# Reading a nanobody interface on a luciferase family protein

## The target and its site

The target is a luciferase family protein from Actinomycetes, and the sequence shown may be one domain of it. The binder is a nanobody, a single antibody domain that makes contact mainly through three loops: CDR1, CDR2 and CDR3.

Target sequence: MSDDHGDVLWEAFVIALLAVGPVAERRSRYGDKPALFTASREIAHMEAPGVIDLRITRAGWRQVQEHFSGDPAVRRDPSRRDWIELHVSSSADLDRLGGLLAAALAANS

Starting nanobody sequence: EVQLVESGGGVVQPGGSLRLSCVASRIIVSKSVMAWYRQTPGNQRDWLATILPNGVTLYADSVKGRFTVSRDNAKNTVYLQMNSLRPEDTALYYCRDQFASYWGQGTLVTVSS

Here is the predicted structure of the unmutated complex.
Amino acid sequence: MSDDHGDVLWEAFVIALLAVGPVAERRSRYGDKPALFTASREIAHMEAPGVIDLRITRAGWRQVQEHFSGDPAVRRDPSRRDWIELHVSSSADLDRLGGLLAAALAANS
Amino acid sequence: EVQLVESGGGVVQPGGSLRLSCVASRIIVSKSVMAWYRQTPGNQRDWLATILPNGVTLYADSVKGRFTVSRDNAKNTVYLQMNSLRPEDTALYYCRDQFASYWGQGTLVTVSS
């Protein structure tokens, strides 16, 4: 299976994050994969096609969690305090994530 | 259906100030992530400022130190205080609930001598 769909989704994610605040694309500090950085730290990277790790922090999550309870695209691992996993299958998934992305930017600025 | 109504735009000289208002219905602004954007003809909307439920704010570099986002929870209203206005601040200004995919009509700010 080609990863072209994953690259398109990552590009859409970059555009979505830029629409809510300043980030720069660089290589991840956690491996050979694309990532997004604020001035202070890495806040997102593509873990797999359509699977994006986002640094929301516990405090940032509390700002937005009621909007995403039960949302299958937004997955939390209890062992990872500051990170959530986004499962993006289309650009439409990104349209409803703006507040989550803004909260992540605010928490990592 | 959520409605966001921007107002307070107008014509002002360089160095002047304006305060924009965004009155919301069907959402509680203090429980949402609210933001301001602006747009010039032929361009995408540019993000300017965000206010989170806990009151934390974030600003684009182009407006940091000149613009302040705030809210009045009793009036369910978000504000953008714009100081030291420049001709390049001329634009149509929008507020947005960052969980929504719709845009209102906006309020026009013209900075000219």
């Amino acid at each position: 299976m080609s990863d072209d769909h994953g690259d398109v989704l990552w590009e859409a994610f970059v555009i979505a994050l830029l629409a809510v605040g300043p980030v720069a694309e660089r290589r991840s500090r956690y491996g050979d994969k694309p990532a997004l950085f604020t001035a202070s730290r890495e806040i997102a990277h593509m873990e797999a096609p359509g699977v994006i790790d986002l640094r929301i922090t516990r405090a940032g999550w509390r700002q937005v969690q009621e909007h995403f309870s039960g949302d299958p695209a937004v997955r939390r691992d209890p062992s990872r305090r500051d990170w959530i996993e986004l499962h993006v299958s289309s650009s439409a998934d990104l349209d409803r994530l703006g507040g989550l992305l803004a909260a992540a930017l605010a928490a990592n600025s | 259906e959520v409605q966001l109504v921007e107002s307070g735009g107008g014509v002002v000289q360089p160095g002047g100030s304006l305060r924009l208002s965004c009155v919301a219905s069907r959402i509680i602004v203090s429980k949402s992530v609210m933001a301001w954007y602006r747009q010039t003809p032929g361009n995408q909307r540019d993000w300017l400022a965000t206010i989170l439920p806990n009151g934390v704010t974030l600003y684009a570099d182009s407006v940091k130190g000149r613009f302040t986002v705030s809210r009045d929870n009793a009036k369910n209203t978000v504000y953008l205080q714009m100081n030291s206005l420049r001709p390049e601040d001329t634009a149509l200004y929008y507020c947005r609930d960052q969980f929504a995919s719709y845009w209102g009509q906006g309020t026009l700010v013209t900075v000219s001598s």

Residues are numbered sequentially along each chain, not by an antibody scheme. Structures and binding effects alike are computed here, not measured, and may be wrong.

The site lies mostly on helices. It is rich in small residues (A19, G98, G99, A102, A103, A106) and greasy ones (L18, V20, V64, F68, L105), with Q63, H67 and D95 among its polar members. Loop residues G21, P22 and S109 complete much of the surface.

In the starting model, the binder's framework contributes W47, which rests on the target's V20, G21 and P22, and Y37, whose side chain hydrogen-bonds to the backbone of A19. V33 in CDR1 sits against G99. In CDR2, L52 covers Q63, A103 and A106, P53 and N54 meet Q63, and L58 meets A106. In CDR3, Q98 lies on G98 and F99 reaches V64, H67, F68 and G99.

Each mutant below carries a group of substitutions made on the template, the best design so far. A mutant replaces the template only if it is predicted to bind better.

## CDR2 over Q63 and A106

The first mutant combines L52T and N54D in CDR2 with Q98L in CDR3. Together they are predicted to be strongly advantageous, and this mutant becomes the template. T52 gives up most of the contact L52 had, keeping only a light touch on the target's A106. D54 keeps the backbone hydrogen bond to Q63 and adds one from its side chain. L98 moves onto V20 while its backbone stays bonded to that of G99. A greasy leucine probably suits V20 better than glutamine does, though the three effects cannot be separated.

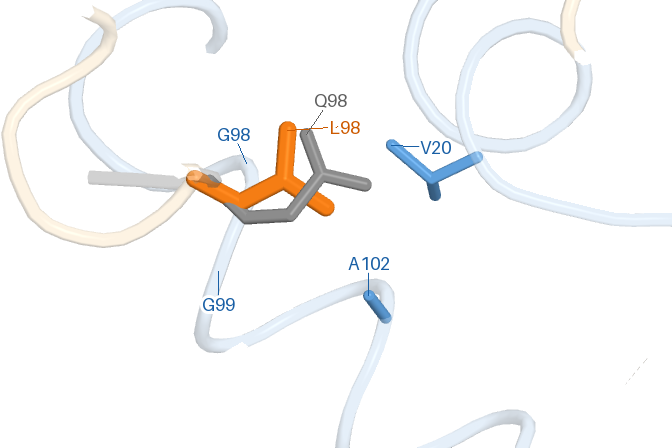
Q98L near the target's V20, G98, G99 and A102, with the old side chain in gray, the new one in orange and the target's residues in blue. The close-ups each come from a single predicted structure, whose polar contacts are dashed; the text goes by what most predictions agree on, which may be fewer bonds.

The next mutant carries D54N, L58W and L98Q, two of which restore starting residues. The group is predicted to be severely damaging, so the template stays. In the template, D54 bonds to the target's Q63, L58 lies on L105 and A106, and L98 covers V20. For the mutant, the model cannot place the binder reliably, so there are no new contacts to read. Tryptophan is much larger than leucine, and W58 may be too bulky for its place.

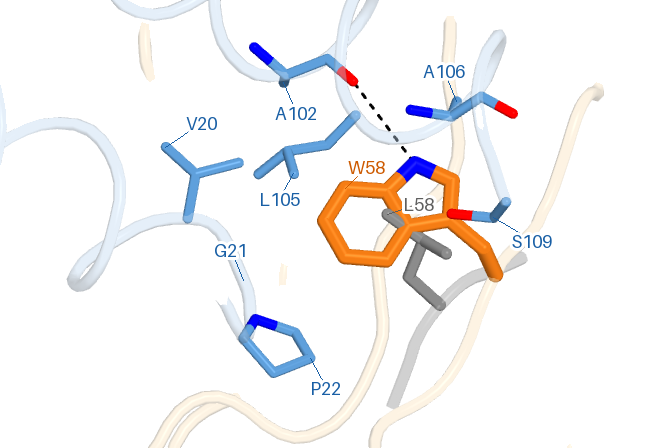
L58W near the target's V20, L105, A106 and S109.

V56K, L58R and S101G come next. This mutant is predicted to weaken binding, and the template is kept. K56 retains only a faint contact with the target's A106, where V56 sat firmly. R58 still covers L105 and A106 and even gains a hydrogen bond to S109, while G101 loses the slight contact S101 had with D95. The extra hydrogen bond does not rescue the group. One likely factor is the charge of K56, a poor match for nonpolar A106.

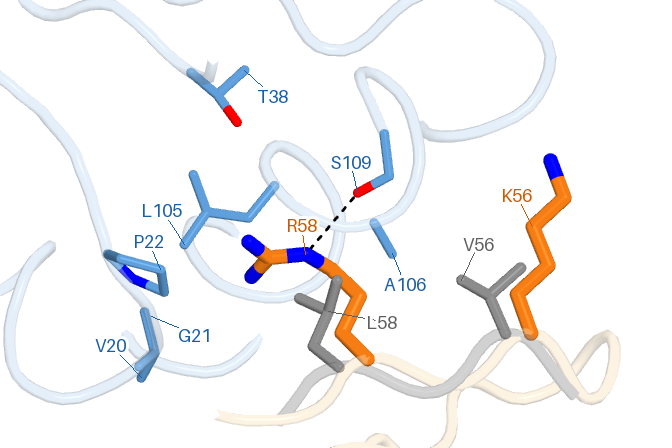
L58R and V56K near the target's L105, A106 and S109.

## CDR3 against V20, H67 and G99

Attention moves to CDR3 with L98W, F99Y and S101Y. Binding is predicted to weaken greatly, and the template is unchanged. There, L98 touches the target's V20, F99 nestles among V64, H67, F68 and G99 with a backbone hydrogen bond to H67, and S101 only grazes D95. The mutant has no dependable placement that would show what replaces these contacts. All three substitutions add size, so crowding is a reasonable suspicion.

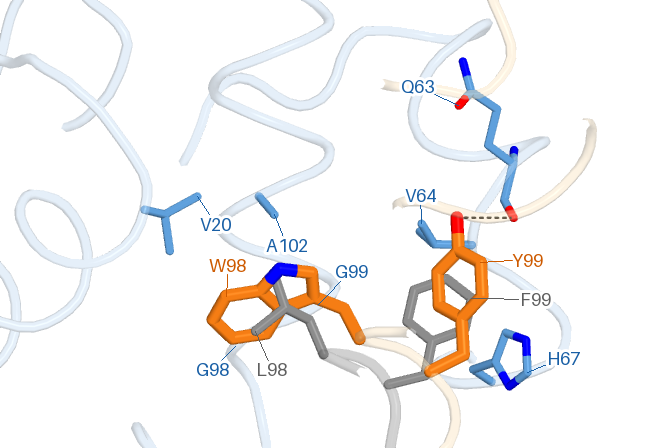
L98W and F99Y near the target's V20, V64, H67 and G99.

The following mutant tries L98V, F99Y and S101F. It too is predicted to be severely damaging, leaving the template in place. V98 is smaller than the leucine that covers the target's V20, Y99 replaces the phenylalanine beside V64, H67 and F68, and F101 replaces the small serine near D95. Once more the model settles on no trustworthy arrangement. Both CDR3 mutants so far put a large aromatic ring at position 101, which may be too much bulk there, but both also carry F99Y.

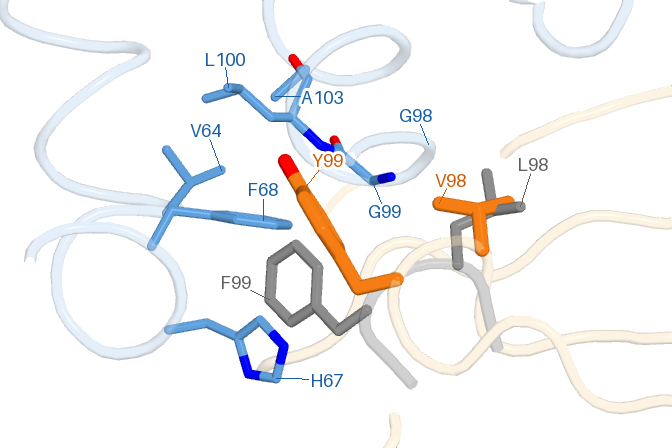
F99Y and L98V, with the variant laid onto the earlier design's pose, near the target's V64, H67, F68 and G99.

## CDR2 beside A102, L105 and A106

Back in CDR2, with one change in CDR1, a mutant carries K31N, T52V and V56T. It is predicted to strengthen binding and becomes the new template. Position 31 has no steady contact with the target before or after. V52 now sits firmly on the target's A106, which T52 only brushed, and T56 holds the same alanine as V56 did. V33 also regains its contact with G99. Nonpolar valine may suit A106 better than threonine does, although the gain belongs to the group.

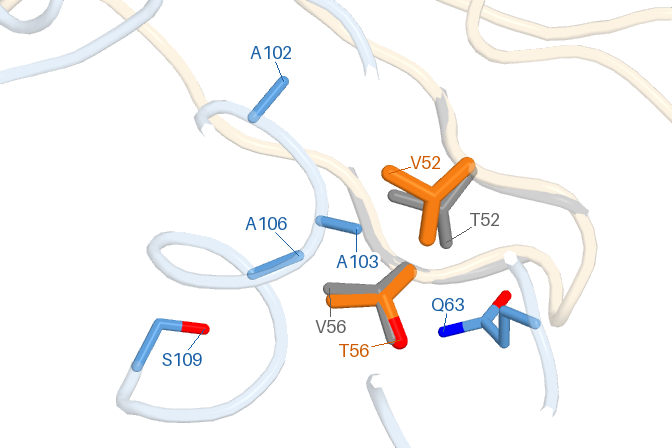
T52V and V56T near the target's Q63, A102, A103 and A106.

T50D, D54Y and L58V are then made together. The result is predicted to be severely damaging, and the template remains. Here the whole binder shifts to a different part of the target. D50 hydrogen-bonds to S91, Y54 lies on E11 with a backbone hydrogen bond to it, and V58 meets H5 and V8. What is lost is the original set: T50's light contact with V20 and A102, D54's bonds to Q63, and L58's cover over L105 and A106. An acid at position 50 would probably sit poorly beside nonpolar V20 and A102.

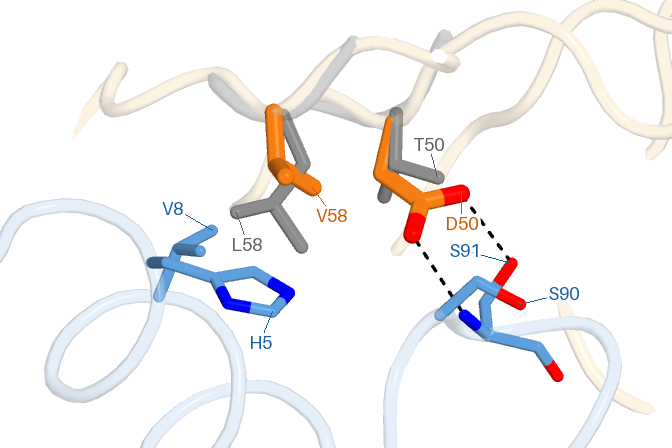
L58V and T50D, with the old binder laid onto the new pose, near the target's H5, V8, S90 and S91.

The next group is V52F, L58A and S101T. Predicted binding falls sharply, so the template carries on. In it, V52 sits on the target's A106, L58 covers L105 and A106, and S101 lightly meets D95. The mutant's own contacts are unknown, because its modelled position is too uncertain to use. Alanine is far smaller than leucine and would be expected to cover less of L105 and A106, though F52 could matter as much.

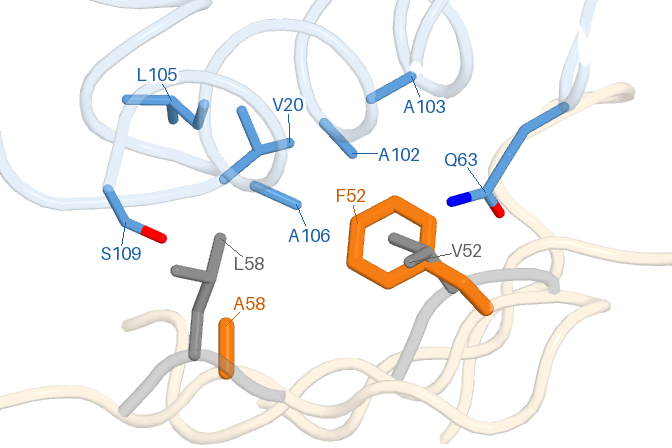
V52F and L58A near the target's A102, A103, L105 and A106.

V33Q, P53L and L58I follow. This combination is predicted to weaken binding, and the template holds. Q33 exchanges V33's contact with the target's G99 for a side-chain hydrogen bond to that residue's backbone. L53 still lies on Q63, as P53 did. I58, however, makes only slight contact with L105, A106 and their neighbors. V52 gains A102, while F99 loses its backbone hydrogen bond to H67. Isoleucine is as greasy as leucine but shaped differently, so shape may matter at position 58.

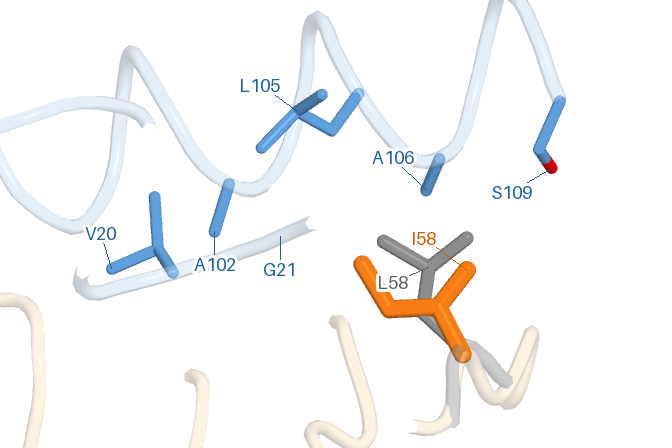
L58I near the target's V20, A102, L105 and A106.

## CDR2 and CDR3 across the helices

One mutant now spans both loops with P53L, D54R and L98F. It is predicted to be severely damaging, and the template does not change. The residues replaced are P53 and D54, which both meet the target's Q63, and L98, which covers V20. The model offers no firm placement for the mutant. D54R swaps a short acid for a long base, and that change in size and charge may be hard to accommodate beside Q63.

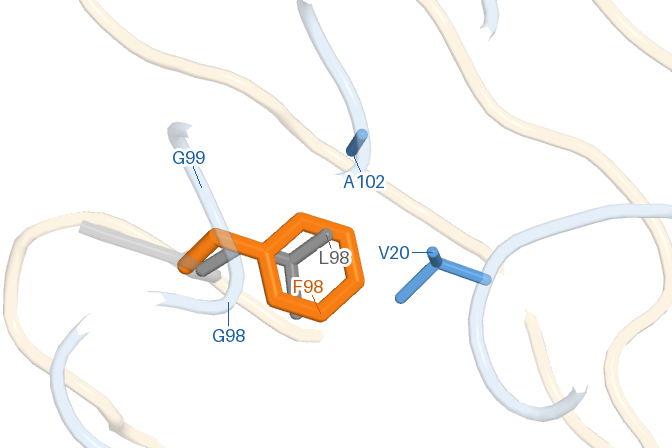
L98F near the target's V20, G98, G99 and A102.

V52F, P53L and T56S are confined to CDR2. Their combined effect is predicted to be strongly damaging, and the template stands. This time the contacts can be read. F52 spreads over the target's A102, A103 and A106, more widely than V52, but L53 merely skims Q63 and S56 touches nothing steadily. Elsewhere, V33 lets go of G99, D54 loses its backbone hydrogen bond to Q63, and L58 loses L105. The large ring of F52 may win its own contact at its neighbors' expense.

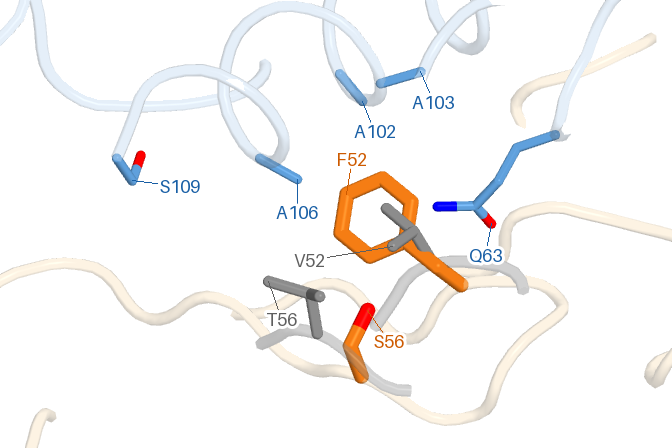
V52F and T56S near the target's A102, A103 and A106.

Next come D54N, T56F and F99I. They are predicted to be damaging, though less drastically, and the template is retained. N54 keeps its backbone hydrogen bond to the target's Q63 but not the side-chain one. F56 stays on A106. I99 still meets H67, F68 and G99, yet loses V64 and its backbone hydrogen bond to H67, while N31 gains a backbone bond to that same histidine. These mixed changes do not single out a cause.

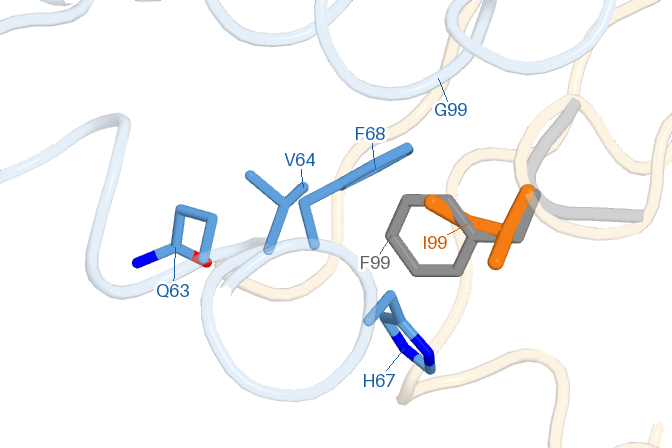
F99I near the target's V64, H67, F68 and G99.

## CDR3 near H67 and D95

R96K, F99N and A100R are all in CDR3. They are predicted to be advantageous, and the mutant carrying them becomes the template. K96 forms a salt bridge with the target's D95, where the binder's R96 had no steady contact, and S101 gains a hydrogen bond to the same acid. N99 gives up V64, F68 and G99 but keeps H67, including the backbone hydrogen bond. R100 touches H67 lightly, and D54 loses its side-chain bond to Q63. The attraction between K96 and D95 may outweigh the lost greasy contact.

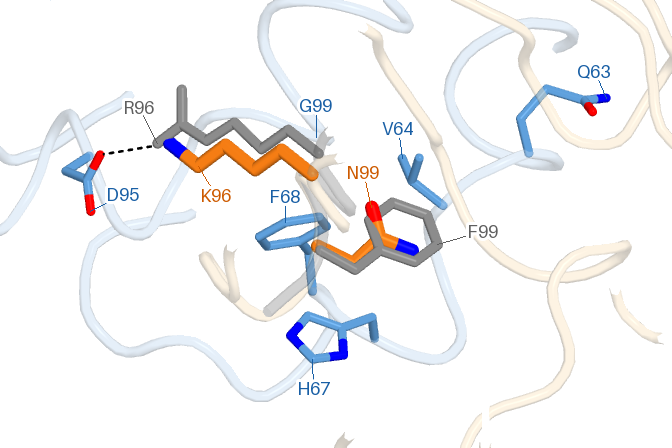
F99N and R96K near the target's V64, H67, F68 and D95.

The next mutant has V33D in CDR1 with K96R and N99S in CDR3. Predicted binding drops steeply, and the template is kept. It relies on V33 against the target's G99, K96 paired with D95, and N99 bonded to H67, but no believable arrangement of the mutant shows how these fare. K96R preserves the positive charge. V33D is the more abrupt change, and a charged acid may be poorly suited to the close contact with G99.

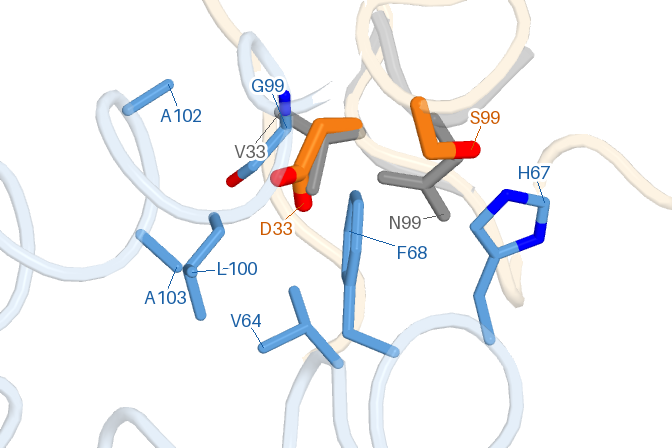
V33D and N99S, with the variant laid onto the earlier design's pose, near the target's H67, F68, G99 and A102.

P53T, L58F and S101K are made together next. The group is predicted to be severely damaging, and the template survives. P53 had been resting on the target's Q63, L58 on L105 and A106, and S101 had a hydrogen bond to D95. How the replacements sit cannot be said, since the modelled complex is unreliable. Phenylalanine is bulkier than leucine, so F58 may not fit, but the other two changes could contribute.

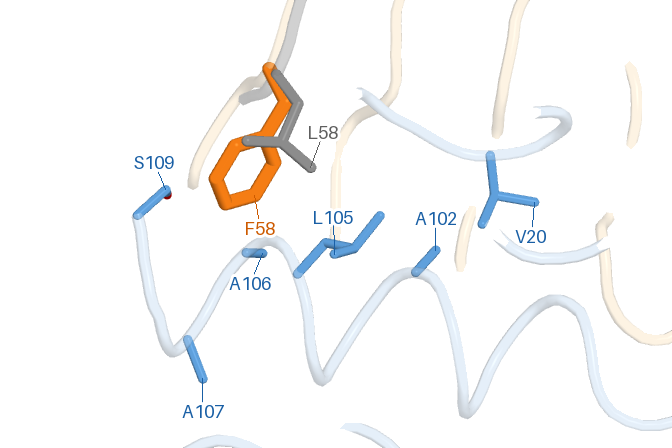
L58F, with the variant laid onto the earlier design's pose, near the target's V20, A102, L105 and A106.

D54E, R100E and S101T form another group. It is predicted to be strongly damaging, and the template is unaltered. E54 reproduces D54's backbone hydrogen bond and contact with the target's Q63. The visible losses are elsewhere: T101 only brushes D95, K96 loses its salt bridge to D95, W47 leaves A19, and E100 has no steady contact. Adding a negative charge at position 100 may disturb the attraction between K96 and D95.

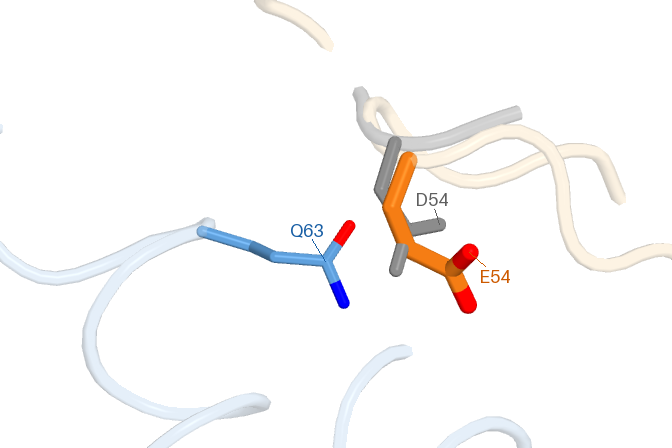
D54E beside the target's Q63.

## Both loops together

D54N, L98Q and N99F now return three positions to their starting residues. The mutant is predicted to weaken binding, and the template stays. N54 matches D54's contacts with the target's Q63, and Q98 keeps the backbone bond to G99. F99 recovers V64, F68 and G99 alongside H67, without the backbone hydrogen bond to H67. Meanwhile K96 and S101 both lose D95. More greasy contact evidently does not guarantee a better prediction, and losing the charge pairing at D95 may be the reason.

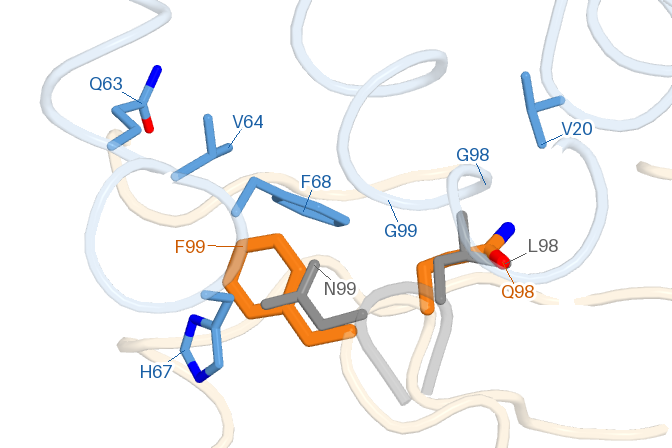
N99F and L98Q near the target's V20, V64, H67, F68 and G99.

Another mutant carries D54H, L98M and N99R. It is predicted to be severely damaging, so the template remains. The template's D54 meets the target's Q63, L98 makes its backbone bond to G99, and N99 holds H67. The mutant's placement is too doubtful to compare. R99 would join K96 and R100 in the same short loop, and repulsion among these positive charges may play a part.

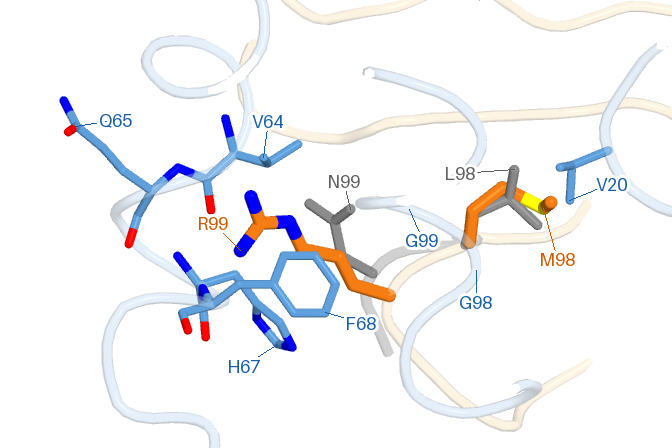
N99R and L98M, with the variant laid onto the earlier design's pose, near the target's V20, V64, H67 and F68.

T56E, L58Y and S101R make up the next mutant. Binding is predicted to weaken greatly, and the template is not replaced. T56 had been sitting on the target's A106, L58 on L105 and A106, and S101 had bonded to D95. No reliable contacts emerge for their replacements. The charge of E56 is likely a poor match for nonpolar A106, and Y58 adds bulk beside it.

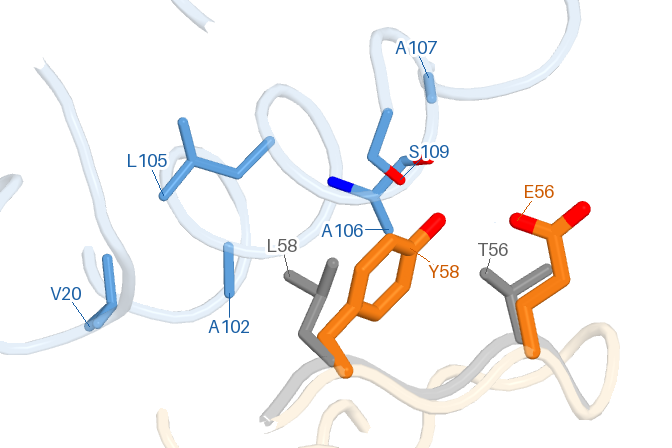
L58Y and T56E, with the variant laid onto the earlier design's pose, near the target's A102, L105, A106 and S109.

That closes the series, and the best design overall is the mutant that introduced R96K, F99N and A100R. It is predicted to bind far better than the starting nanobody, and its interface is modelled with confidence.

Final nanobody sequence: EVQLVESGGGVVQPGGSLRLSCVASRIIVSNSVMAWYRQTPGNQRDWLATIVPDGTTLYADSVKGRFTVSRDNAKNTVYLQMNSLRPEDTALYYCKDLNRSYWGQGTLVTVSS

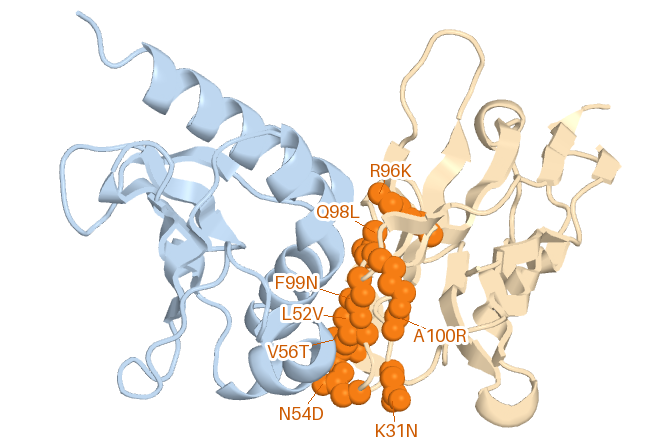
The whole final complex, with the target in pale blue, the binder in pale orange and the side chains that differ from the start as orange spheres.

## What this target wants from a binder

The predictions favor a snug, mostly nonpolar CDR2 over the target's A106 and L105. Position 58 is the most consistent: every replacement of leucine, whether larger, smaller, charged or merely reshaped, appears in a weakened group, although never alone. Position 52 does best with valine, and phenylalanine appears only in strongly damaging groups. At position 56, valine and threonine both serve in successful designs, while lysine, glutamate, serine and phenylalanine all fall in weakened ones.

Beside Q63, the predictions favor P53 and a short acid, D54. Asparagine at 54 can keep the backbone hydrogen bond, so the case for aspartate is suggestive rather than proven. Longer or bulkier side chains there come only with large losses.

In CDR3, the best design pairs K96 with D95 and keeps a small serine at 101 that bonds to the same acid. Every change to S101 accompanies weaker predicted binding. Leucine is favored at 98, though its backbone makes the lasting contact. Position 99 is subtler: phenylalanine serves earlier templates, but asparagine belongs to the best one, holding H67 while K96 and S101 hold D95.

V33 is best left as a small nonpolar residue against G99. W47 and Y37 support the interface throughout but are never varied, so their importance is untested. Above all, the predictions advise against bulk or charge where the helices present small nonpolar residues, and against trading the D95 contacts for more greasy surface. Because substitutions always came in groups, each of these lessons is best checked one change at a time.